The binder covers a broad patch of the target formed mainly by helical residues, with strands and loops along its borders. Much of this surface is aliphatic or aromatic, with charged side chains scattered among the nonpolar ones. The target is an Activator of Hsp90 ATPase homologue 1/2-like C-terminal domain-containing protein from Flavobacteriaceae.

Target sequence: MKSVFWKIHLKSSPEVVFGFLSTASGREKFWAEKAPEIDGIILFSFPNRESYEGKILESNTNRVFCLDYFNSKVMFSLEPSKNNGTDLTLTNEGVPEDEFLEVYSGWVSVLMNLKAAADFQIDLRNHDPDKTWNEKYIDN

The starting design is an 80-residue minibinder with a long N-terminal loop followed by two helices.

Starting sequence: FFFFRRRKKKDDDDDDDDKKDKKKKDDKKDNKKEFKKEMKASLQEALKRIQREFKDLDSSEVREFMEQLLLKIEYLEQNF

Co-folded model of the target and the binder:
């Protein structure tokens, strides 16, 4: 089992960034087609109709958002940064070694989507159910 | 497994092609320039770290992945 670790600077405040993580409307702008929360479980639906039910493990307003995600642990840690921005740390623990390259690289795509959405109100995703990550399309 | 993302596309008029408002045009021009700069910088740093993490493997697929995302960023910058 391996851990993924990424950092990214966001011009958006911790409050705005936490809203992208902790609300359905926020998650749906960068992470999934649908992502409502019911009883502390996020119901992810992706463009190719794959889904996952991820339990929220920690939600510390404006500081930490942590969940079960495909049988691994994902934690977003938010630190205030200069000019009212955010330094975000992503940690994904419990990644099988034979999936590590895909997961490590795929988080870059998700984090770029987050930065585009939060800082620039731009959606990088193609939204085509036939052009998804499983088919090697980096932008869905 | 993992990174299947999809946005519902209901209308095309807000994100892609609408450049008729002069004040929005000025703000969008500045946002577009900053977008390219910021996204490219972040992507180049990610590429550097991926290459370091996988220096013992042929990382051509990983490098191609990152270059495709960079090209997408440049395409969107030119077309919004």
């Amino acid at each position: 089992m391996k851990s993924v670790f990424w950092k990214i600077h966001l011009k958006s405040s911790p409050e705005v960034v936490f809203g992208f993580l902790s609300t359905a409307s926020g998650r749906e702008k960068f992470w999934a087609e649908k992502a409502p929360e019911i009883d502390g479980i996020i119901l992810f639906s992706f463009p190719n109709r794959e889904s996952y039910e991820g339990k929220i493990l920690e939600s510390n307003t404006n500081r930490v958002f942590c969940l079960d995600y495909f049988n691994s642990k994902v934690m977003f840690s938010l630190e205030p940064s200069k000019n009212n921005g955010t330094d975000l740390t992503l940690t994904n623990e419990g990644v099988p070694e034979d999936e590590f390259l895909e997961v490590y690289s795929g988080w870059v795509s998700v984090l770029m989507n987050l930065k585009a959405a939060a800082d620039f109100q731009i959606d990088l995703r193609n939204h085509d159910p036939d052009k998804t990550w499983n088919e090697k399309y980096i932008d869905n | 497994f993992f990174f299947f993302r999809r946005r519902k596309k209901k209308d095309d008029d807000d994100d892609d092609d609408d450049k008729k408002d002069k004040k929005k045009k000025d703000d969008k021009k500045d946002n577009k320039k900053e977008f390219k700069k910021e996204m490219k910088a972040s992507l180049q740093e990610a590429l550097k770290r991926i290459q370091r993490e996988f220096k013992d493997l042929d990382s051509s697929e990983v490098r191609e992945f990152m270059e495709q995302l960079l090209l997408k960023i440049e395409y969107l910058e030119q077309n919004f």

Every structure here is computed, and each change in binding is a model's prediction, not a measurement. Each round edits the running best and is compared with it.

Round 1 makes Lys8Asn in the binder's loop, where the lysine has no lasting contact with the target. Predicted binding is essentially unchanged, and the edit is not kept. The model cannot place the variant reliably, but the lysine's charge appears to matter little at this stage.

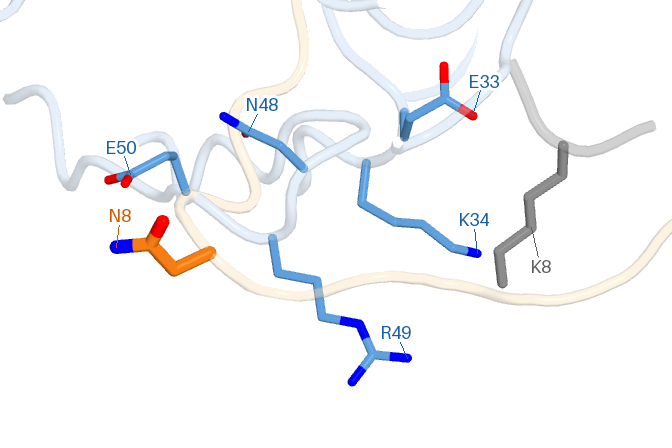
Lys8Asn near target Glu33, Asn48 and Glu50, with the old side chain in gray, the new one in orange and target residues in blue. Here and below, any dashes link polar atoms that lie close in one sampled model; the description keeps to bonds found in a majority of the models.

Round 2 tries Val62Ala in the second helix, where the valine rests against the target's Leu101. Predicted binding is weaker, so valine stays. The variant's placement is uncertain, but alanine lacks valine's branches and may be too short to reach the leucine.

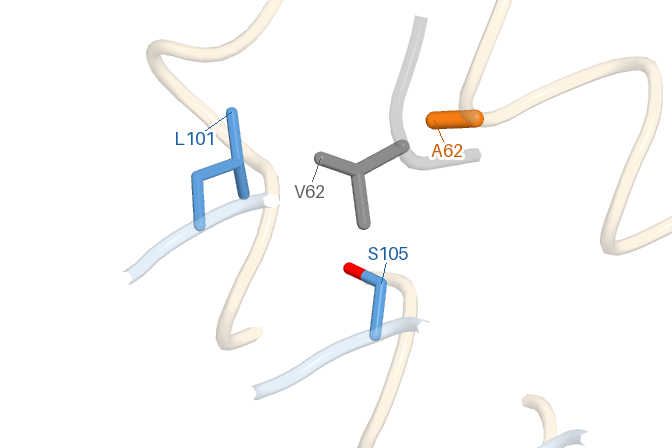
Val62Ala with target Leu101 and Ser105.

Round 3 combines Glu38Ile and Met39Phe in the first helix. Glu38 forms a salt bridge with the target's Lys115 and touches its Phe120, while Met39 lies against target Met112, Lys115, Ala116 and Phe120. The pair weakens predicted binding and is dropped. No dependable pose emerges. Isoleucine cannot form the salt bridge, and a rigid ring may fit less easily than methionine, so either edit could be responsible.

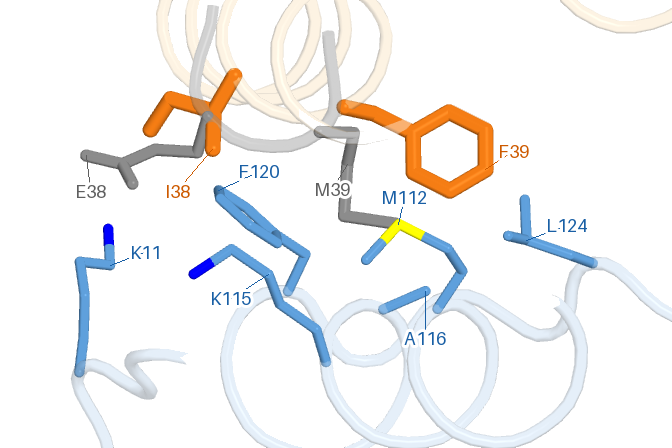
Glu38Ile and Met39Phe with target Met112, Lys115, Ala116 and Phe120.

Round 4 makes Arg7Leu, at a loop position with no persistent partner on the target. Binding is predicted to be weaker, and arginine remains. The variant has no trustworthy placement, and the contacts do not explain the loss.

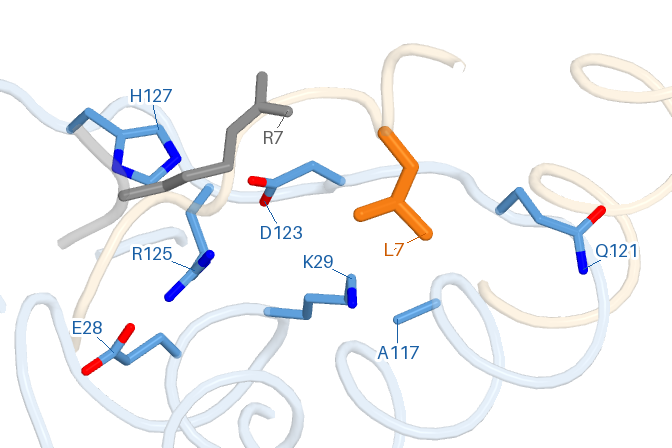
Arg7Leu near target Glu28, Gln121 and Asp123.

Round 5 pairs Arg5Leu with Phe35Leu. Arg5, in the loop, holds no regular contact, whereas Phe35, in the first helix, nestles among the target's Ala116, Phe120, Ile122 and Leu124. Predicted binding weakens, and neither edit is retained. The pose is unresolved. Leucine might cover that nonpolar patch less fully than a ring, although the loop edit could also contribute.

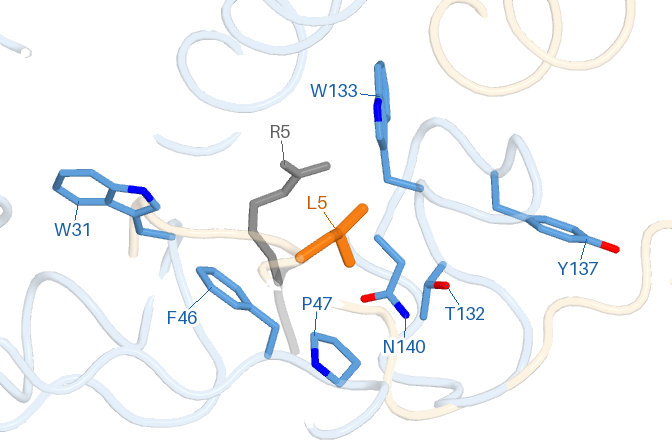
Arg5Leu near target Trp31, Phe46 and Trp133.

Round 6 introduces Asn31Ser and Ala46Tyr, both in the first helix. Asn31 grazes the target's Phe120, and Ala46 sits against its Trp6 and Val108. The result is weaker predicted binding, so both are set aside. The model settles on no clear arrangement. Tyrosine may crowd the space that alanine occupies, but its effect cannot be separated from the serine's.

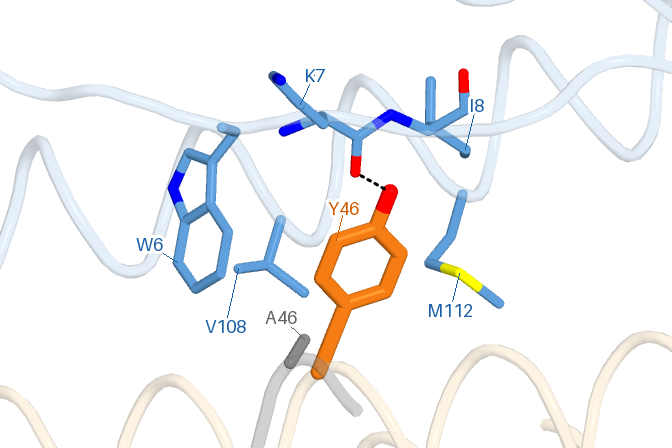
Ala46Tyr with target Trp6, Ile8 and Val108.

Round 7 makes Ala46Leu alone, replacing the same methyl group beside target Trp6 and Val108. Predicted binding is weaker here too, and alanine stays. The pose is again uncertain, but the results with leucine and tyrosine both fit the idea that the helix passes too close to the target here for a large side chain.

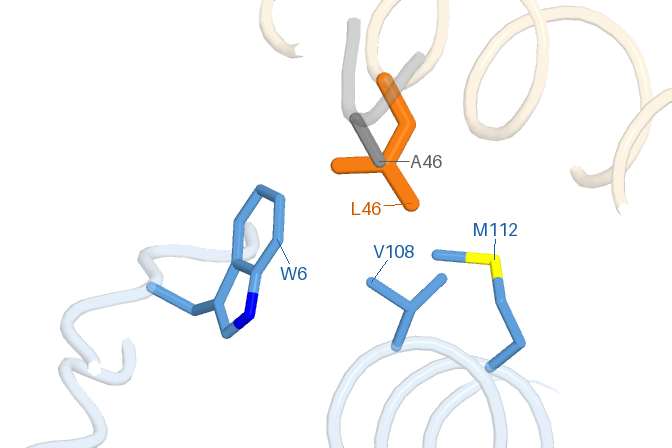
Ala46Leu with target Trp6, Val108 and Met112.

Round 8 tries Leu69Ile in the second helix, where the leucine leans on the target's Ile138. Predicted binding is much stronger, and this variant becomes the running best. The isoleucine itself only brushes Ile138. Elsewhere, binder Glu38 gains a salt bridge with target Lys11 while nearing the like charge of target Asp119, and binder Phe3 leaves target Val103. These contacts do not readily explain so large a gain. Branching closer to the backbone may change how the helix seats itself.

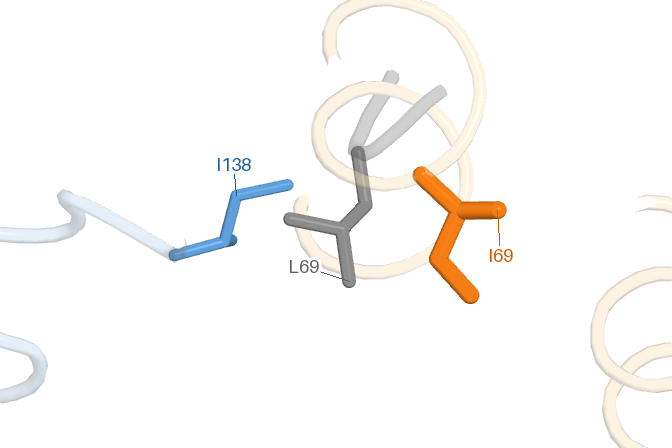
Leu69Ile with target Ile138.

Round 9 combines Arg7Val and Met39Val. Arg7 still has no fixed partner, and Met39 lies along the target's Met112, Lys115 and Ala116. Predicted binding becomes much weaker, and the pair is discarded. No reliable pose is found. Valine is shorter than methionine and less favorable in a helix, but replacing Arg7 was costly on its own earlier, so the cause is unclear.

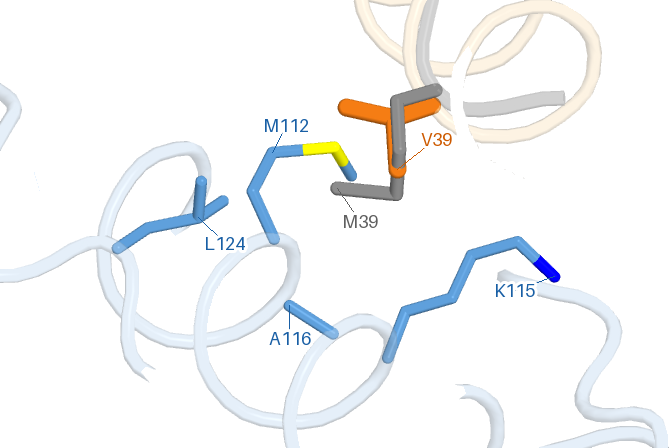
Met39Val with target Met112, Lys115 and Ala116.

Round 10 makes Phe3Tyr and Leu76Met. Phe3, in the loop, now rests on the target's Phe70, and Leu76, in the second helix, lightly touches its Leu124. Though both edits are conservative, predicted binding is far weaker, and neither is kept. The model cannot position this variant with confidence, which leaves open whether the added hydroxyl or the more flexible methionine is at fault.

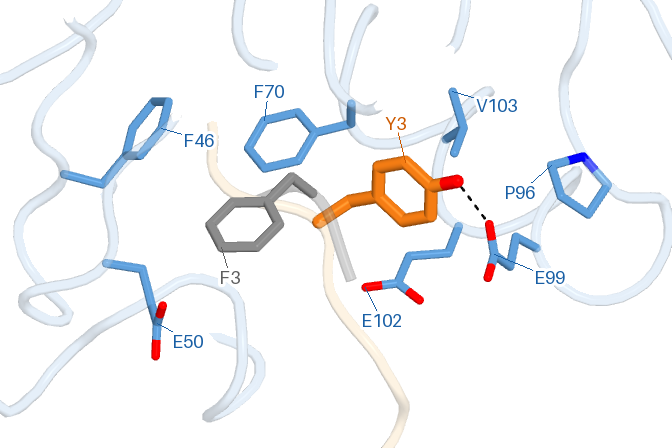
Phe3Tyr with target Phe70, Glu99, Glu102 and Val103.

Round 11 tries Ile69His, replacing the isoleucine that skims the target's Ile138. Predicted binding weakens sharply, so isoleucine remains. The histidine hydrogen-bonds to the side chain and backbone of target Ser105 and meets target Val108. The pose shifts, and binder Lys72 gains a hydrogen bond to the Ile138 backbone but loses its packing against target Asp139. Partly burying a polar ring and reseating the binder may cost more than the new bonds return.

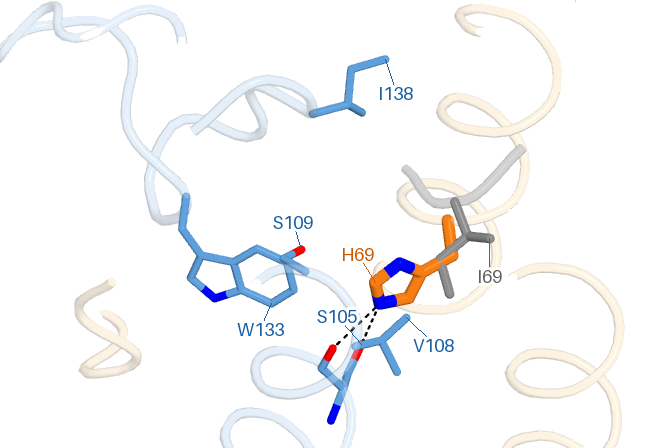
Ile69His with target Ser105, Val108 and Ile138.

Round 12 joins Phe3Tyr to Phe35Ala. Phe3 touches the target's Phe70, while Phe35 covers its Ala116, Phe120, Ile122 and Leu124. Binding is predicted to be much weaker, and the running best stands. The placement is uncertain. Removing the ring at position 35 is the more drastic change, but this pair cannot show which edit matters.

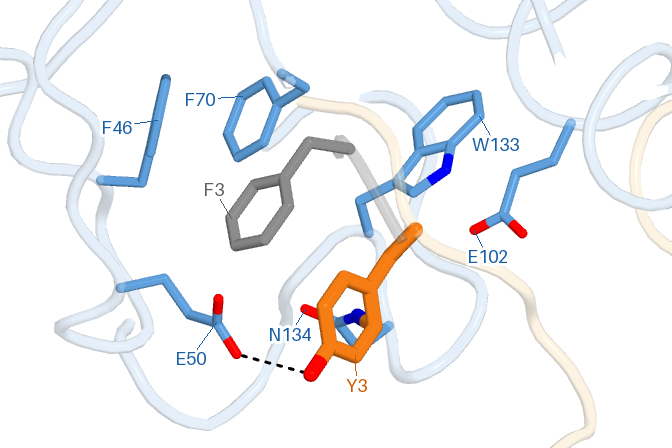
Phe3Tyr near target Phe46, Phe70 and Trp133.

Round 13 makes Phe35Ala by itself, taking the ring away from that same nonpolar patch. Predicted binding is again far weaker, and phenylalanine is retained. No clear pose results, but this edit alone is enough for a large loss. Together with the earlier leucine variant, it suggests that the patch needs a large nonpolar side chain.

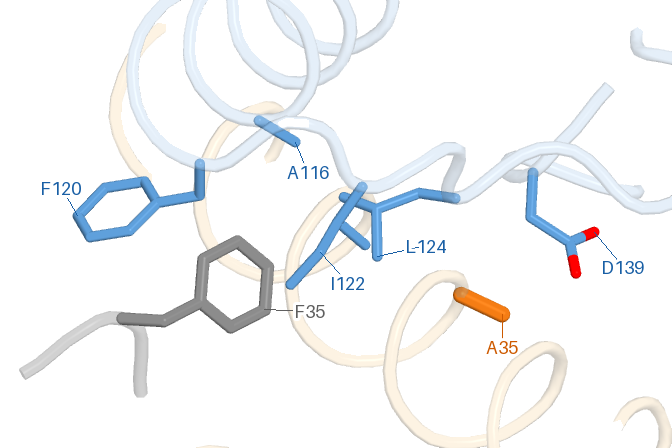
Phe35Ala with target Ala116, Phe120, Ile122 and Leu124.

Round 14 combines Ser42Phe in the first helix with Phe65Arg in the second. Ser42 touches the target's Met112, and Phe65 spans its Leu101, Glu102, Ser105 and Trp133. Predicted binding is stronger, and both edits enter the running best. Phe42 reaches target Ile8 and Leu111 as well as Met112, while Arg65 keeps Ser105 and Trp133. The pose shifts, bringing binder Lys72 against Met112 and binder Phe80 against target Leu124. The new ring plausibly fills a nonpolar space that serine left open, although neither edit is tested alone.

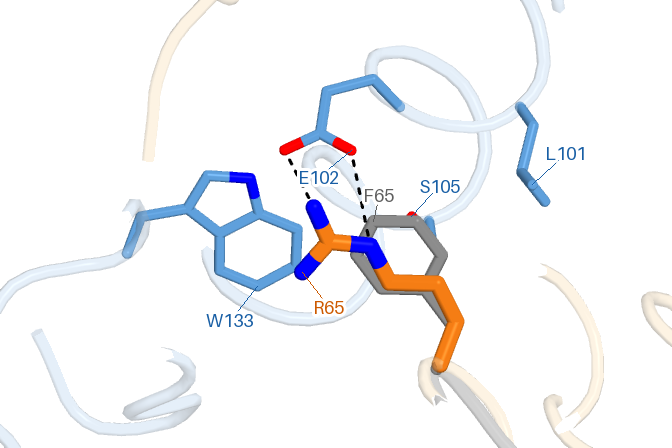
Phe65Arg with target Leu101, Glu102, Ser105 and Trp133.

Round 15 pairs Asp16Leu with Asn31Tyr. Asp16, in the loop, has no consistent contact, and Asn31 just reaches the target's Phe120. The pair strengthens predicted binding and is carried forward. Leu16 also lacks a regular partner, but Tyr31 lies against Phe120 and hydrogen-bonds to its backbone and to target Gln121. Binder Glu38 loses its salt bridge with target Lys11, and binder Phe80 leaves target Leu124. Tyrosine, offering both a ring and a hydroxyl, seems the likelier source of the gain, though the loop edit may share in it.

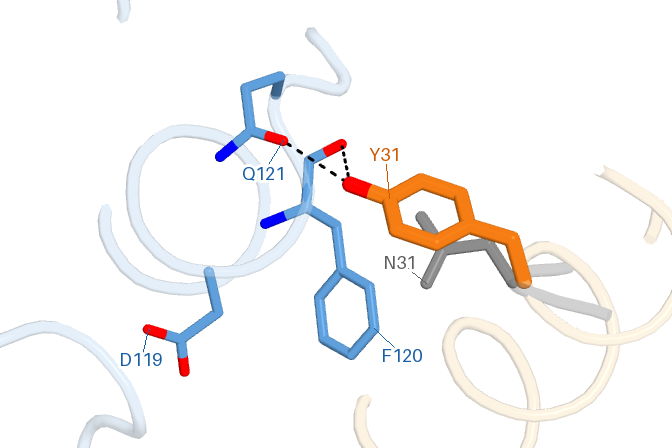
Asn31Tyr with target Asp119, Phe120 and Gln121.

Round 16 makes Val62Ser, where the valine still rests on the target's Leu101. Predicted binding is much weaker, and valine stays. The serine hardly reaches Leu101, and binder Gln68 loses target Ile138, although binder Glu38 regains its salt bridge with target Lys11. As with alanine, a smaller side chain probably leaves the leucine poorly covered.

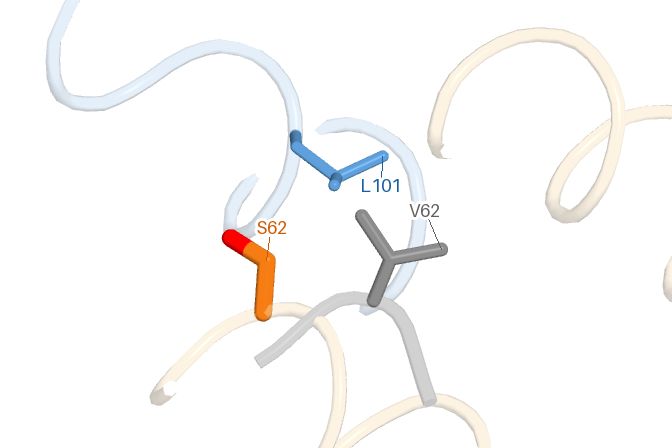
Val62Ser with target Leu101.

The best design overall comes from round 15 and carries Asp16Leu, Asn31Tyr, Ser42Phe, Phe65Arg and Leu69Ile. Its predicted binding is much stronger than the starting design's, and its interface is modelled with confidence.

Final sequence: FFFFRRRKKKDDDDDLDDKKDKKKKDDKKDYKKEFKKEMKAFLQEALKRIQREFKDLDSSEVRERMEQILLKIEYLEQNF

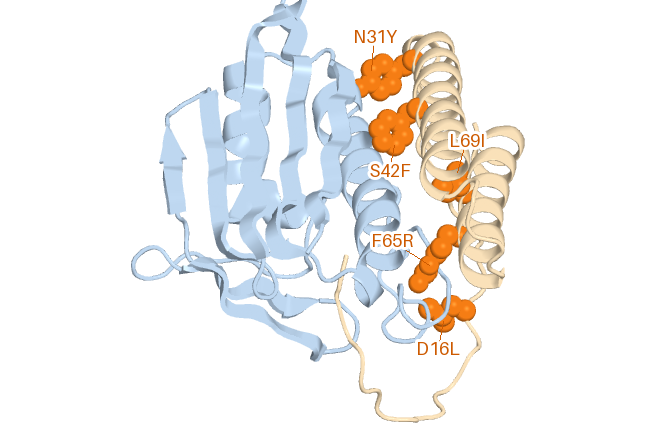
The final complex, with the target in pale blue, the binder in pale orange and side chains that differ from the start as orange spheres.

Against this target, the predictions favor nonpolar side chains matched in size to each site. The clearest cases are the binder's Phe35, over target Ala116, Phe120, Ile122 and Leu124; a small Ala46 against target Val108; Val62 against target Leu101; and Ile69 beside target Ile138. Phe42 near target Ile8, Leu111 and Met112, and Tyr31 at target Phe120 and Gln121, are also favored, though each arrives with a companion edit.

The modelled interface also rests on the binder's Met39, its N-terminal phenylalanines and its Phe54, which meets target Phe100, Leu101 and Tyr104. Salt bridges join binder Glu34, Glu38 and Lys72 to target Lys11, Lys115 and Asp139, respectively. The predictions argue against shrinking positions 35 or 62, enlarging position 46, putting histidine at 69 for the sake of its hydrogen bonds, or assuming that a loop residue such as Arg7 is free to change because it lacks a lasting contact.